Side-chain replacements in a minibinder for a Chloroflexota zinc-finger protein

The surface covered by this binder had two parts: a helical stretch near the target's C-terminus, rich in aromatic and other nonpolar side chains, and a patch of loops where nonpolar and charged groups mingled. The target was a transcription factor zinc-finger domain-containing protein from Chloroflexota, and the binder was a three-helix protein of 65 residues.

Target sequence: MTYIMNCPKCNFELTRKYYKGMFEAESCPNCRGMWLDFHELDKLEDLAFDDDGRKGSLIHFQTRTEFPCPHCGAKLDEFQYRLYDLKLDTCAENDHGFWLDAGEDERVMELMGKRAGDTQRKLNAEAEWKRVLKGMHGFFKK

Starting binder sequence: QIDFEEYYEEIKDMIRMVSKIKSLDELDEYYYVGYNAYNDGSEAEKKYKIALDYFFKLRLKKLLQ

Computed backbone of the complex, before any changes:
Amino acid sequence: MTYIMNCPKCNFELTRKYYKGMFEAESCPNCRGMWLDFHELDKLEDLAFDDDGRKGSLIHFQTRTEFPCPHCGAKLDEFQYRLYDLKLDTCAENDHGFWLDAGEDERVMELMGKRAGDTQRKLNAEAEWKRVLKGMHGFFKK
Amino acid sequence: QIDFEEYYEEIKDMIRMVSKIKSLDELDEYYYVGYNAYNDGSEAEKKYKIALDYFFKLRLKKLLQ
């Protein structure tokens, strides 16, 4: 018996589809949103930015929503995708995956494409943080 | 909750650094580097991450205006 997953936004049954010939993902035939696990989201990002260690922190500023996880029914959390002006949803309760509304897959690739190759920004950030943390010793002790 | 005004002298360099960030890409890089710069599992790390999230969220809101 196949386990049925429904779209969290419109409740249509999700269907397994090939994304750009690269990987399979769950897709809503009605609203065209996508349900991705962590590996599938990583593959989506890799289409635009193939450097593994430079993607940054994924999930920021989670807020619980009323939308159900397609896998377990727990309420999804809306979050800021890597601090960009893009919000996605995740199953924070059980880590089942991520929901992307239609077109947000293209936004993810666009944002990741901008990240490529800025070594100087990383070096500047590392230098500034070293100085900042040095001044914070009293904060850590109290 | 942490009273950041009480700790101003200890955190002013973080506040100053964050205030100079002009783009979302720069904000993300600085956040990522900072998030991983102090990662020892201690109570001090917890306090650090609270401060980090607070000031970076404020800057994010400003940049999105």
């Amino acid at each position: 018996m196949t386990y049925i997953m429904n779209c969290p936004k419109c409740n249509f049954e999700l269907t397994r589809k090939y994304y750009k010939g690269m990987f399979e993902a769950e897709s809503c035939p009605n609203c065209r949103g996508m349900w991705l696990d962590f590996h599938e989201l990583d593959k989506l990002e890799d289409l635009a930015f193939d450097d593994d260690g430079r993607k940054g922190s994924l999930i920021h500023f989670q807020t619980r929503t009323e939308f159900p996880c397609p896998h377990c029914g727990a309420k999804l959390d809306e979050f800021q995708y890597r601090l960009y002006d893009l919000k996605l949803d995740t199953c924070a309760e059980n880590d089942h995956g991520f929901w992307l509304d239609a077109g947000e897959d293209e936004r993810v690739m666009e944002l990741m494409g901008k990240r490529a190759g800025d070594t100087q920004r990383k070096l500047n950030a590392e230098a500034e943080w070293k100085r900042v943390l040095k001044g914070m010793h009293g904060f850590f002790k109290k | 909750q942490i009273d950041f005004e009480e700790y101003y002298e200890e955190i002013k360099d973080m506040i100053r650094m964050v205030s100079k960030i002009k783009s979302l890409d720069e904000l993300d890089e600085y956040y990522y580097v900072g998030y991983n710069a102090y990662n020892d599992g201690s109570e001090a790390e917890k306090k650090y991450k609270i401060a980090l999230d607070y000031f970076f969220k404020l800057r994010l809101k400003k940049l999105l205006q």

The binder's first helix lay along the target's helical stretch, from Glu128 to Phe139. Its second and third helices touched that stretch too, and also reached the target loops carrying Arg54, Phe61 and Leu83. All structures and effects on binding were computed, and none was measured. Each mutant was compared with the parent sequence, meaning the best design up to that point, and its replacements were carried forward only if it ranked better.

1. Changing tyrosine 30 to phenylalanine and tyrosine 32 to phenylalanine gave a mutant that ranked worse. In the binder's second helix, Tyr30 had rested against target Ala125 and Glu128, and Tyr32 against Gly56 and Ser57. Phenylalanine keeps the ring but lacks the hydroxyl, so at least one hydroxyl may have been useful. The mutant could not be placed reliably on the target, leaving its contacts unknown.

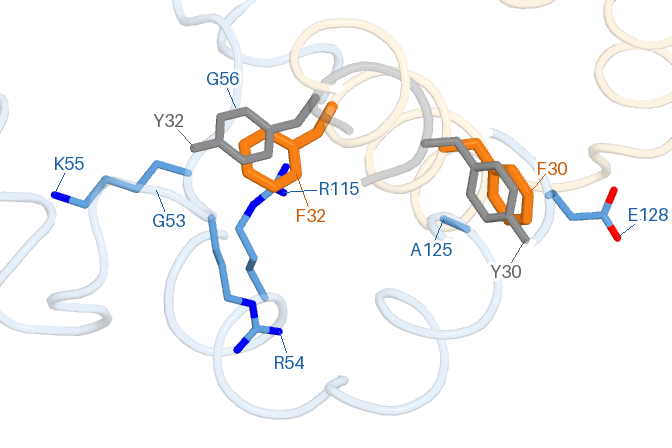
Tyrosines 30 and 32 to phenylalanine, with old side chains in gray, new ones in orange, and target residues including Gly56, Ala125 and Glu128 in blue. Throughout, dashed lines are the polar contacts of just the one model drawn; a bond that most other predictions lack is treated as absent in the text.

2. Computed binding went down with leucine 27 to methionine and glycine 34 to valine. These second-helix positions had only grazed target Leu83 and Trp129, respectively. A branched valine might have crowded the tryptophan, but the predicted complex was too uncertain to show this, and the methionine could have contributed.

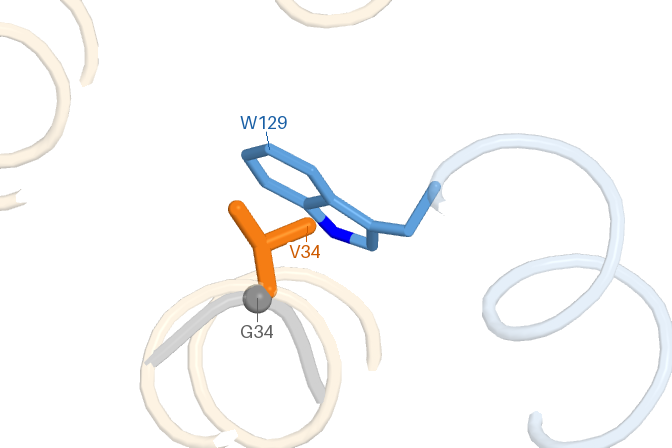
Glycine 34 to valine beside target Trp129, overlaid on the parent's pose.

3. Replacing leucine 64 with serine was predicted to diminish binding. The leucine, at the end of the binder's third helix, had leaned on target Asp85. Serine offers less packing surface and is less favorable in a helix. Either could have mattered, though no dependable arrangement emerged to distinguish them.

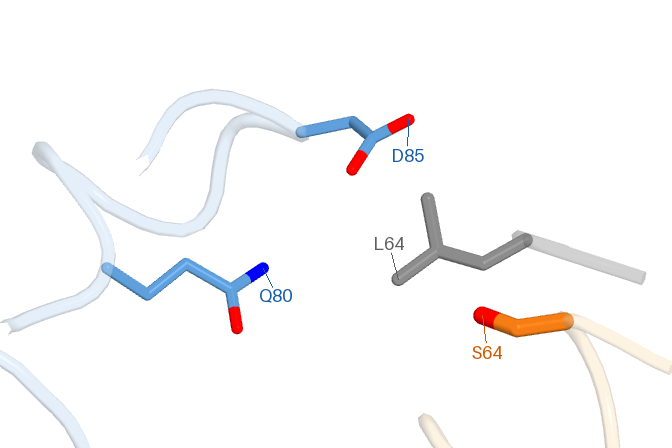
Leucine 64 to serine, with target Gln80 and Asp85.

4. With valine 33 changed to tryptophan, the modelled interaction got weaker. This second-helix valine had nestled among target Ala125, Glu126 and Trp129. The mutant's position was uncertain, but a large indole ring probably did not fit a site occupied by so compact a side chain.

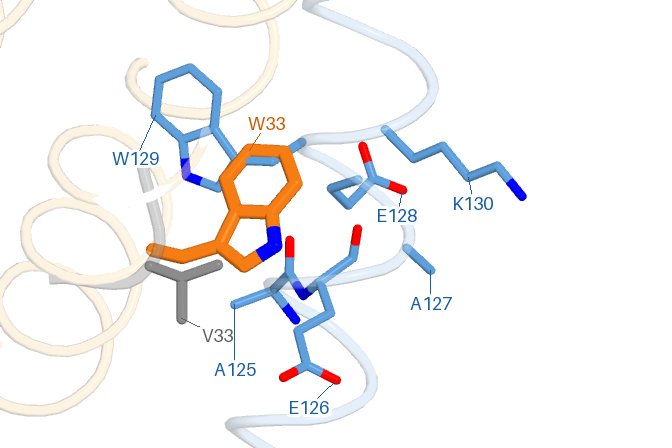
Valine 33 to tryptophan, overlaid on the parent's pose near target Ala125, Glu126 and Trp129.

5. Aspartate 28 to histidine, together with tyrosine 32 to methionine, made the design less likely to bind, by the model. Binder Asp28 had touched target Arg82 and Leu83 and formed a salt bridge with Arg115. A mostly neutral histidine would give up that charge pairing, while methionine removed the ring beside target Gly56. The mutant had no trustworthy placement, and the two effects could not be separated.

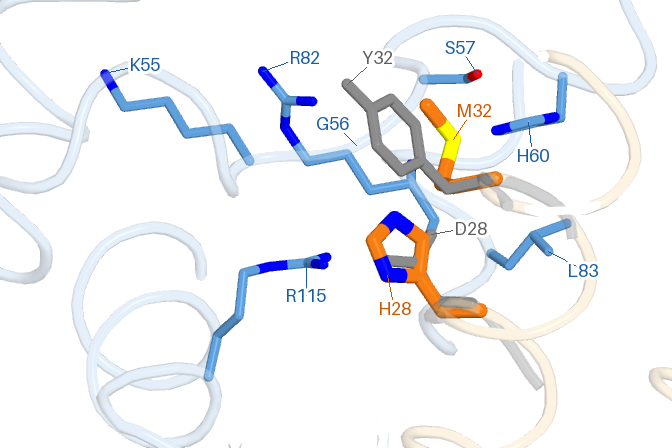
Aspartate 28 to histidine and tyrosine 32 to methionine, superimposed on the parent's pose near target Gly56, Leu83 and Arg115.

6. The methionine 17 to lysine mutant ranked worse. From the binder's first helix, Met17 had covered target Glu128, Trp129 and Val132. Lysine might seem a good partner for the glutamate, but holding a charge against the two nonpolar residues probably cost more. No reliable structure was available to check this.

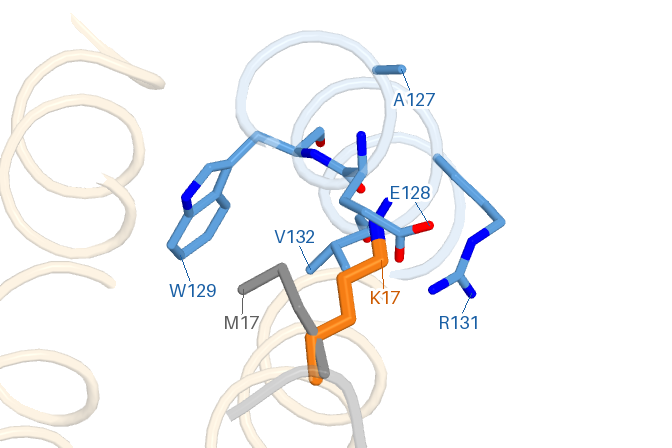
Methionine 17 to lysine, overlaid on the parent's pose beside target Glu128, Trp129 and Val132.

7. Tyrosine 35 to glutamine and lysine 47 to methionine together lowered computed binding. Binder Tyr35 had only brushed target Ser57, whereas Lys47, in the third helix, had lain against Phe139 and hydrogen-bonded to its backbone. Methionine cannot donate that bond. Losing the ring at position 35 may also have mattered, since the uncertain prediction excluded neither cause.

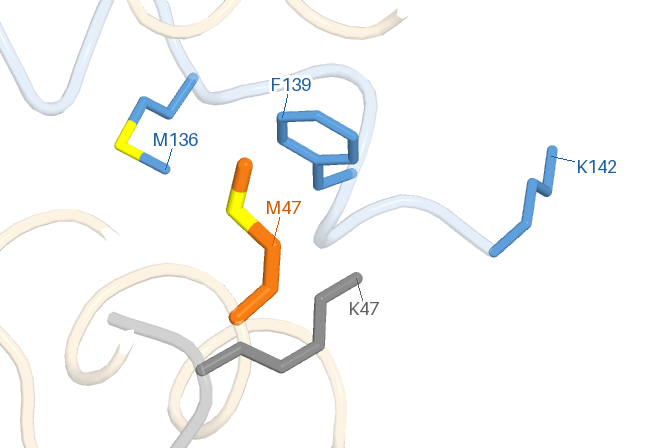
Lysine 47 to methionine, with target Met136, Phe139 and Lys142.

8. Aspartate 28 to glutamate and leucine 60 to phenylalanine were predicted to boost binding greatly. The longer Glu28 kept the salt bridge with target Arg115 and traded contacts with Arg82 and Leu83 for packing and a hydrogen bond with Tyr84. In the third helix, Phe60 retained the leucine's contacts with target Phe61 and Leu83 and also reached Gln80. Elsewhere, binder Asp25 gained a salt bridge with target Lys114, and binder Tyr32 moved from Gly56 to Phe49 and Arg115. Greater reach with similar chemistry plausibly suited these loops, although neither replacement was tested alone. Both entered the parent sequence.

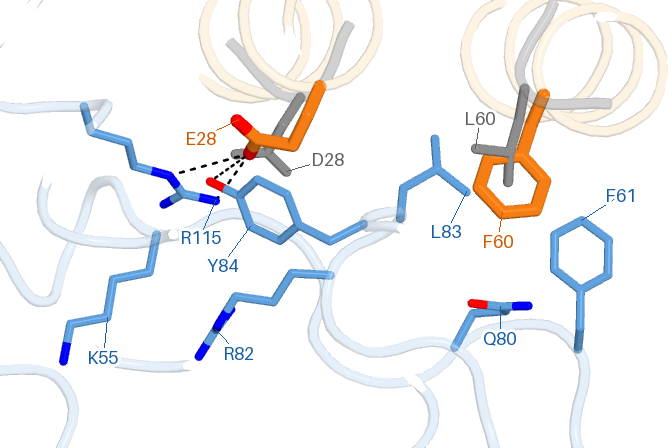
Aspartate 28 to glutamate and leucine 60 to phenylalanine, with target Phe61, Gln80, Leu83, Tyr84 and Arg115.

9. A mutant combining isoleucine 2 to methionine with glutamate 26 to tyrosine ranked far worse. Ile2, in the binder's opening loop, had touched target Phe139, while Glu26 in the second helix sat at the fringe of Arg121. Altered packing or lost charge attraction was possible, but the mutant's placement was unreliable, and these modest contacts did not explain so large a drop.

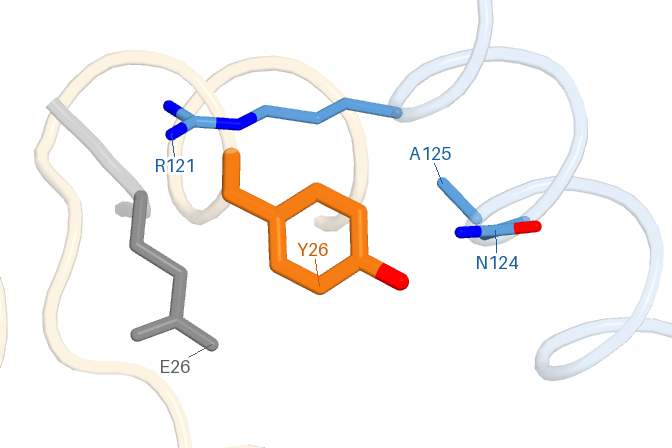
Glutamate 26 to tyrosine, with target Arg121, Asn124 and Ala125.

10. The modelled interaction became much weaker on changing tyrosine 32 to glutamate and valine 33 to methionine. Binder Tyr32 had contacted target Phe49, Arg54, Lys55 and Arg115, with a hydrogen bond to the Arg54 backbone. Glutamate lacks that broad ring surface, and methionine, like tryptophan earlier, may have been too large for the valine's site by target Trp129. The new contacts could not be established.

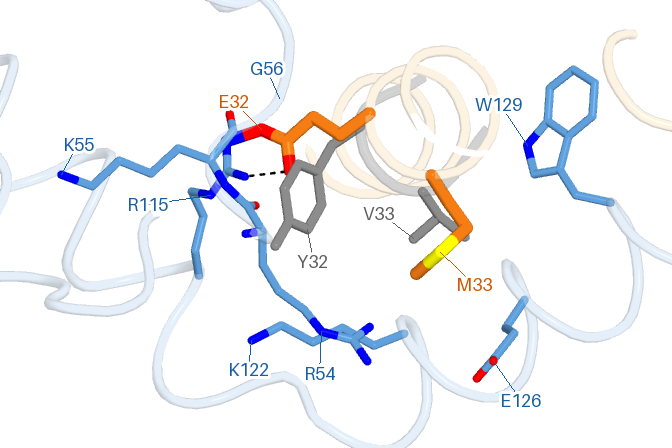
Tyrosine 32 to glutamate and valine 33 to methionine, with target Arg54, Arg115, Glu126 and Trp129.

11. Computed binding fell sharply with aspartate 13 to valine and methionine 17 to valine. Binder Asp13 had formed a salt bridge with target Arg131, and both positions had touched Val132. Valine has neither the aspartate's charge nor the methionine's reach, and its branching near the backbone may have unsettled the first helix. These remained inferences, as no convincing complex was predicted.

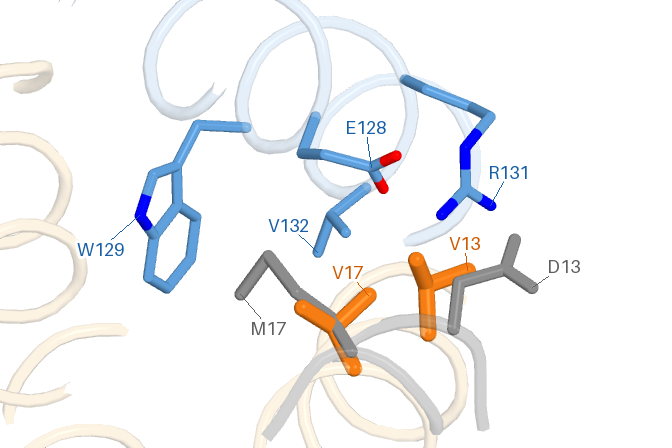
Aspartate 13 and methionine 17 to valine, superimposed on the parent's pose near target Trp129, Arg131 and Val132.

12. Tyrosine 35 to phenylalanine and alanine 44 to asparagine made the design more likely to bind, by the model. Phe35 kept the tyrosine's contact with target Gly56 and added Arg54, whose long side chain can lie along an aromatic ring. Asn44, in the third helix, touched target Phe140 as alanine had. Binder Glu26 settled against target Arg121, while binder Glu28 lost its hydrogen bond to Tyr84, suggesting that this bond was dispensable. The gain could be credited only to the pair, and both were carried forward.

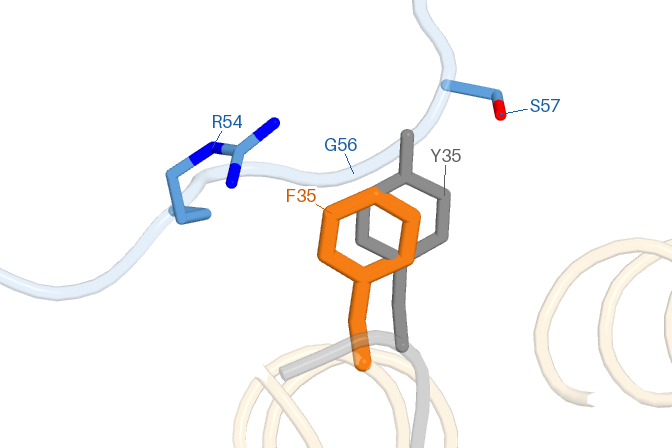
Tyrosine 35 to phenylalanine, with target Arg54, Gly56 and Ser57.

13. Changing tyrosine 7 to leucine was predicted to diminish binding severely. This first-helix tyrosine was one of several binder residues surrounding target Phe139. Although the mutant could not be positioned with confidence, the result suggested that nonpolar character alone could not stand in for tyrosine's length, flat ring or hydroxyl.

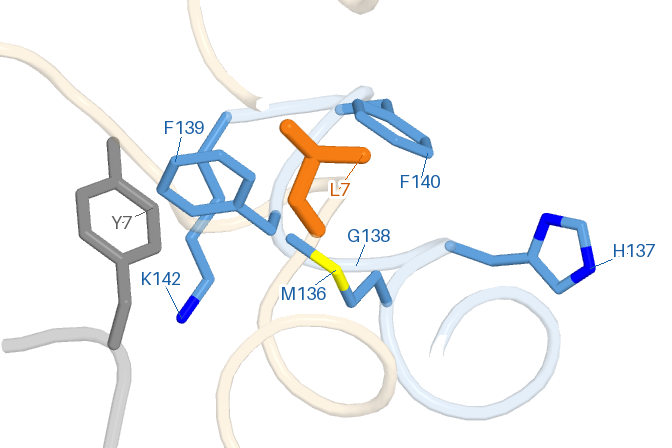
Tyrosine 7 to leucine, overlaid on the parent's pose near target Met136, Phe139 and Lys142.

14. Computed binding went up when lysine 57 was changed to glutamate. Both side chains reached from the third helix to target His60 and Phe61, but glutamate added a hydrogen bond to His60. A carboxylate can accept a hydrogen bond from histidine, which a charged lysine cannot. That apparently outweighed the loss of binder Tyr31's hydrogen bond to target Ser57 and binder Tyr32's contact with Lys55. Glu57 joined the parent sequence.

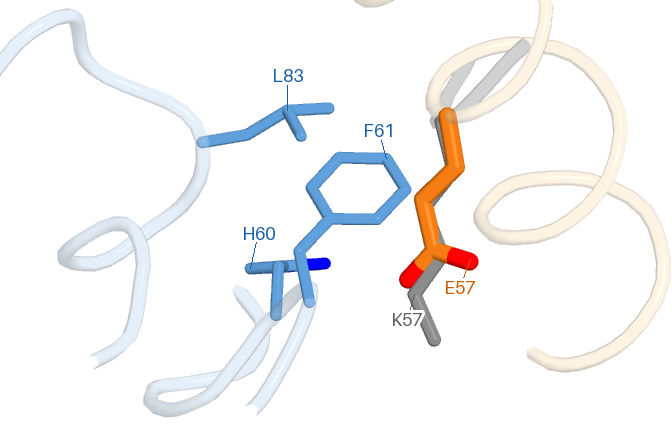
Lysine 57 to glutamate, with target His60, Phe61 and Leu83.

15. The glycine 34 to methionine mutant was far less likely to bind, by the model. Glycine had made only glancing contact with target Trp129, and the mutant yielded no reliable arrangement. The absence of a side chain may have been what let the second helix sit properly beside that ring.

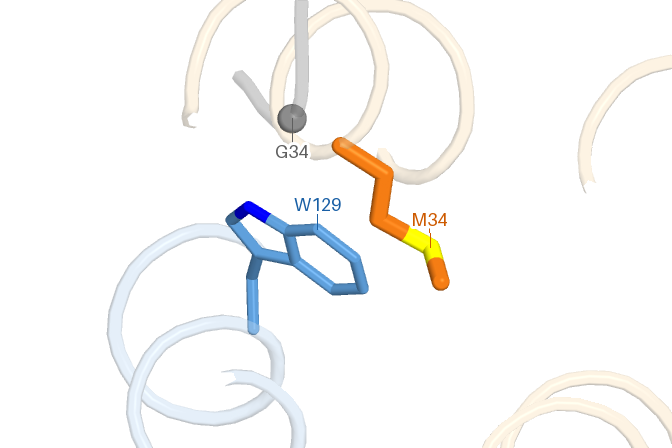
Glycine 34 to methionine beside target Trp129.

16. Glutamate 29 to tryptophan and tyrosine 32 to lysine weakened the modelled interaction. Trp29 still touched target Arg121 and Lys122 and added Arg115 and Asp118, but lost the glutamate's hydrogen bond to the Lys122 backbone. Lys32 replaced a hydrogen bond to target Asp51 with a salt bridge, and left Phe49 for Arg115. Binder Tyr31 also regained its bond to target Ser57. The gains apparently did not repay the loss of aromatic packing and of an acid among basic target residues.

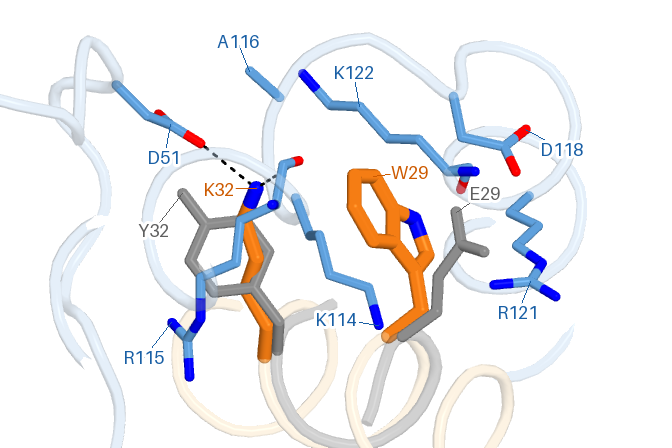
Glutamate 29 to tryptophan and tyrosine 32 to lysine, with target Asp51, Arg115, Arg121 and Lys122.

17. With tyrosine 32 changed to glycine and glutamate 45 to tyrosine, the design ranked far worse. Binder Tyr32 had engaged target Phe49 and Asp51, and Glu45 in the third helix had formed a salt bridge with Arg54. The mutant's geometry was uncertain, but its new residues could supply neither the ring at 32 nor the charge at 45, and glycine may also have loosened the helix.

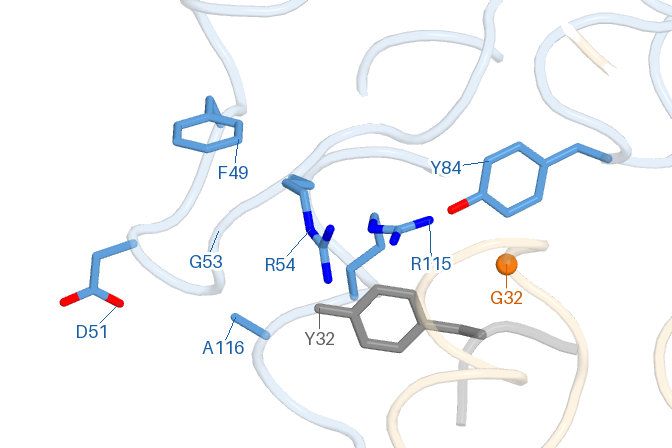
Tyrosine 32 to glycine, with target Phe49, Asp51 and Arg54.

18. Glycine 34 to valine, this time alone, sent computed binding steeply down. Valine packed against target Trp129 and Leu133, where glycine had merely skimmed the tryptophan. However, binder Met14 lost contact with Trp129, and binder Tyr30, while gaining packing on that residue, lost its backbone hydrogen bond to it and its contact with Glu128. Filling an apparent gap seemed to disturb the neighbors, consistent with the methionine result.

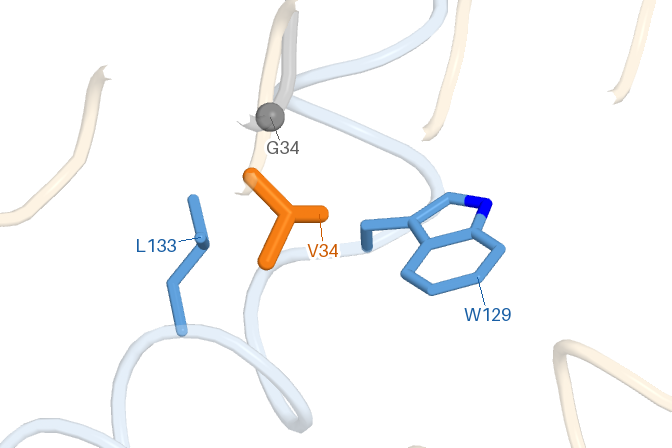
Glycine 34 to valine, with target Trp129 and Leu133.

19. Replacing phenylalanine 56 with tyrosine made the modelled interaction much weaker. This third-helix ring had rested against target Trp129. The added hydroxyl may have been buried without a hydrogen-bond partner, though the predicted complex was too doubtful to confirm it.

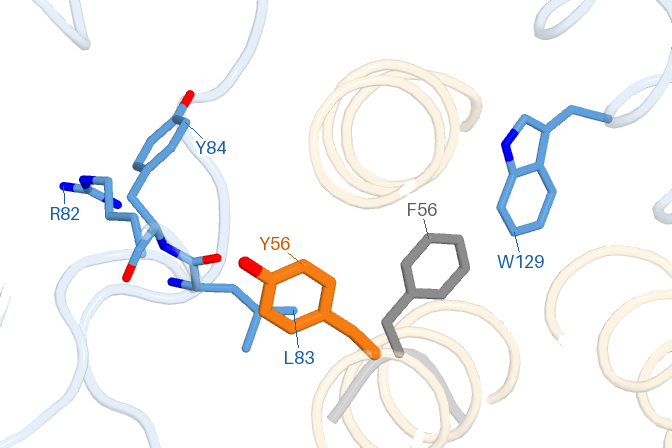
Phenylalanine 56 to tyrosine, superimposed on the parent's pose near target Leu83, Tyr84 and Trp129.

The best design was mutant 14, which ranked far better than the start and had a confidently predicted interface. It carried aspartate 28 to glutamate, tyrosine 35 to phenylalanine, alanine 44 to asparagine, lysine 57 to glutamate and leucine 60 to phenylalanine.

Final binder sequence: QIDFEEYYEEIKDMIRMVSKIKSLDELEEYYYVGFNAYNDGSENEKKYKIALDYFFELRFKKLLQ

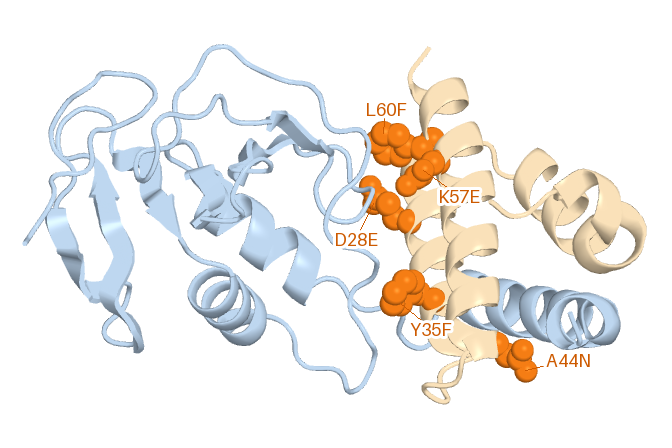
The whole final complex, with the target in pale blue, the binder in pale orange and side chains that differ from the start as orange spheres.

Along the target's helical stretch, the predictions favored closely fitted, largely nonpolar packing. Binder Met14, Met17, Val33, Tyr48, Leu52 and Phe56 surrounded target Trp129, while binder Ile2, Tyr7, Ile11 and Lys47 helped cover Phe139. The preferred side chains were compact at 33, absent at 34, long and uncharged at 17, and aromatic at 7 and 56.

Across the loops and nearby basic residues, the predictions favored rings accompanied by acids. Binder Tyr32 met target Phe49 and Asp51, Phe35 lay on Arg54, and Phe60 covered Phe61 and Leu83. Binder glutamates at 28, 29, 45 and 57 ended up engaging target Lys114, Lys122, Arg54 and His60, respectively, although only position 57 among these was tested alone. The changes most clearly disfavored were added bulk at 33 or 34, lysine at 17, a hydroxyl at 56, and smaller side chains at 7 or 64. Every paired change that removed Tyr32 also ranked worse.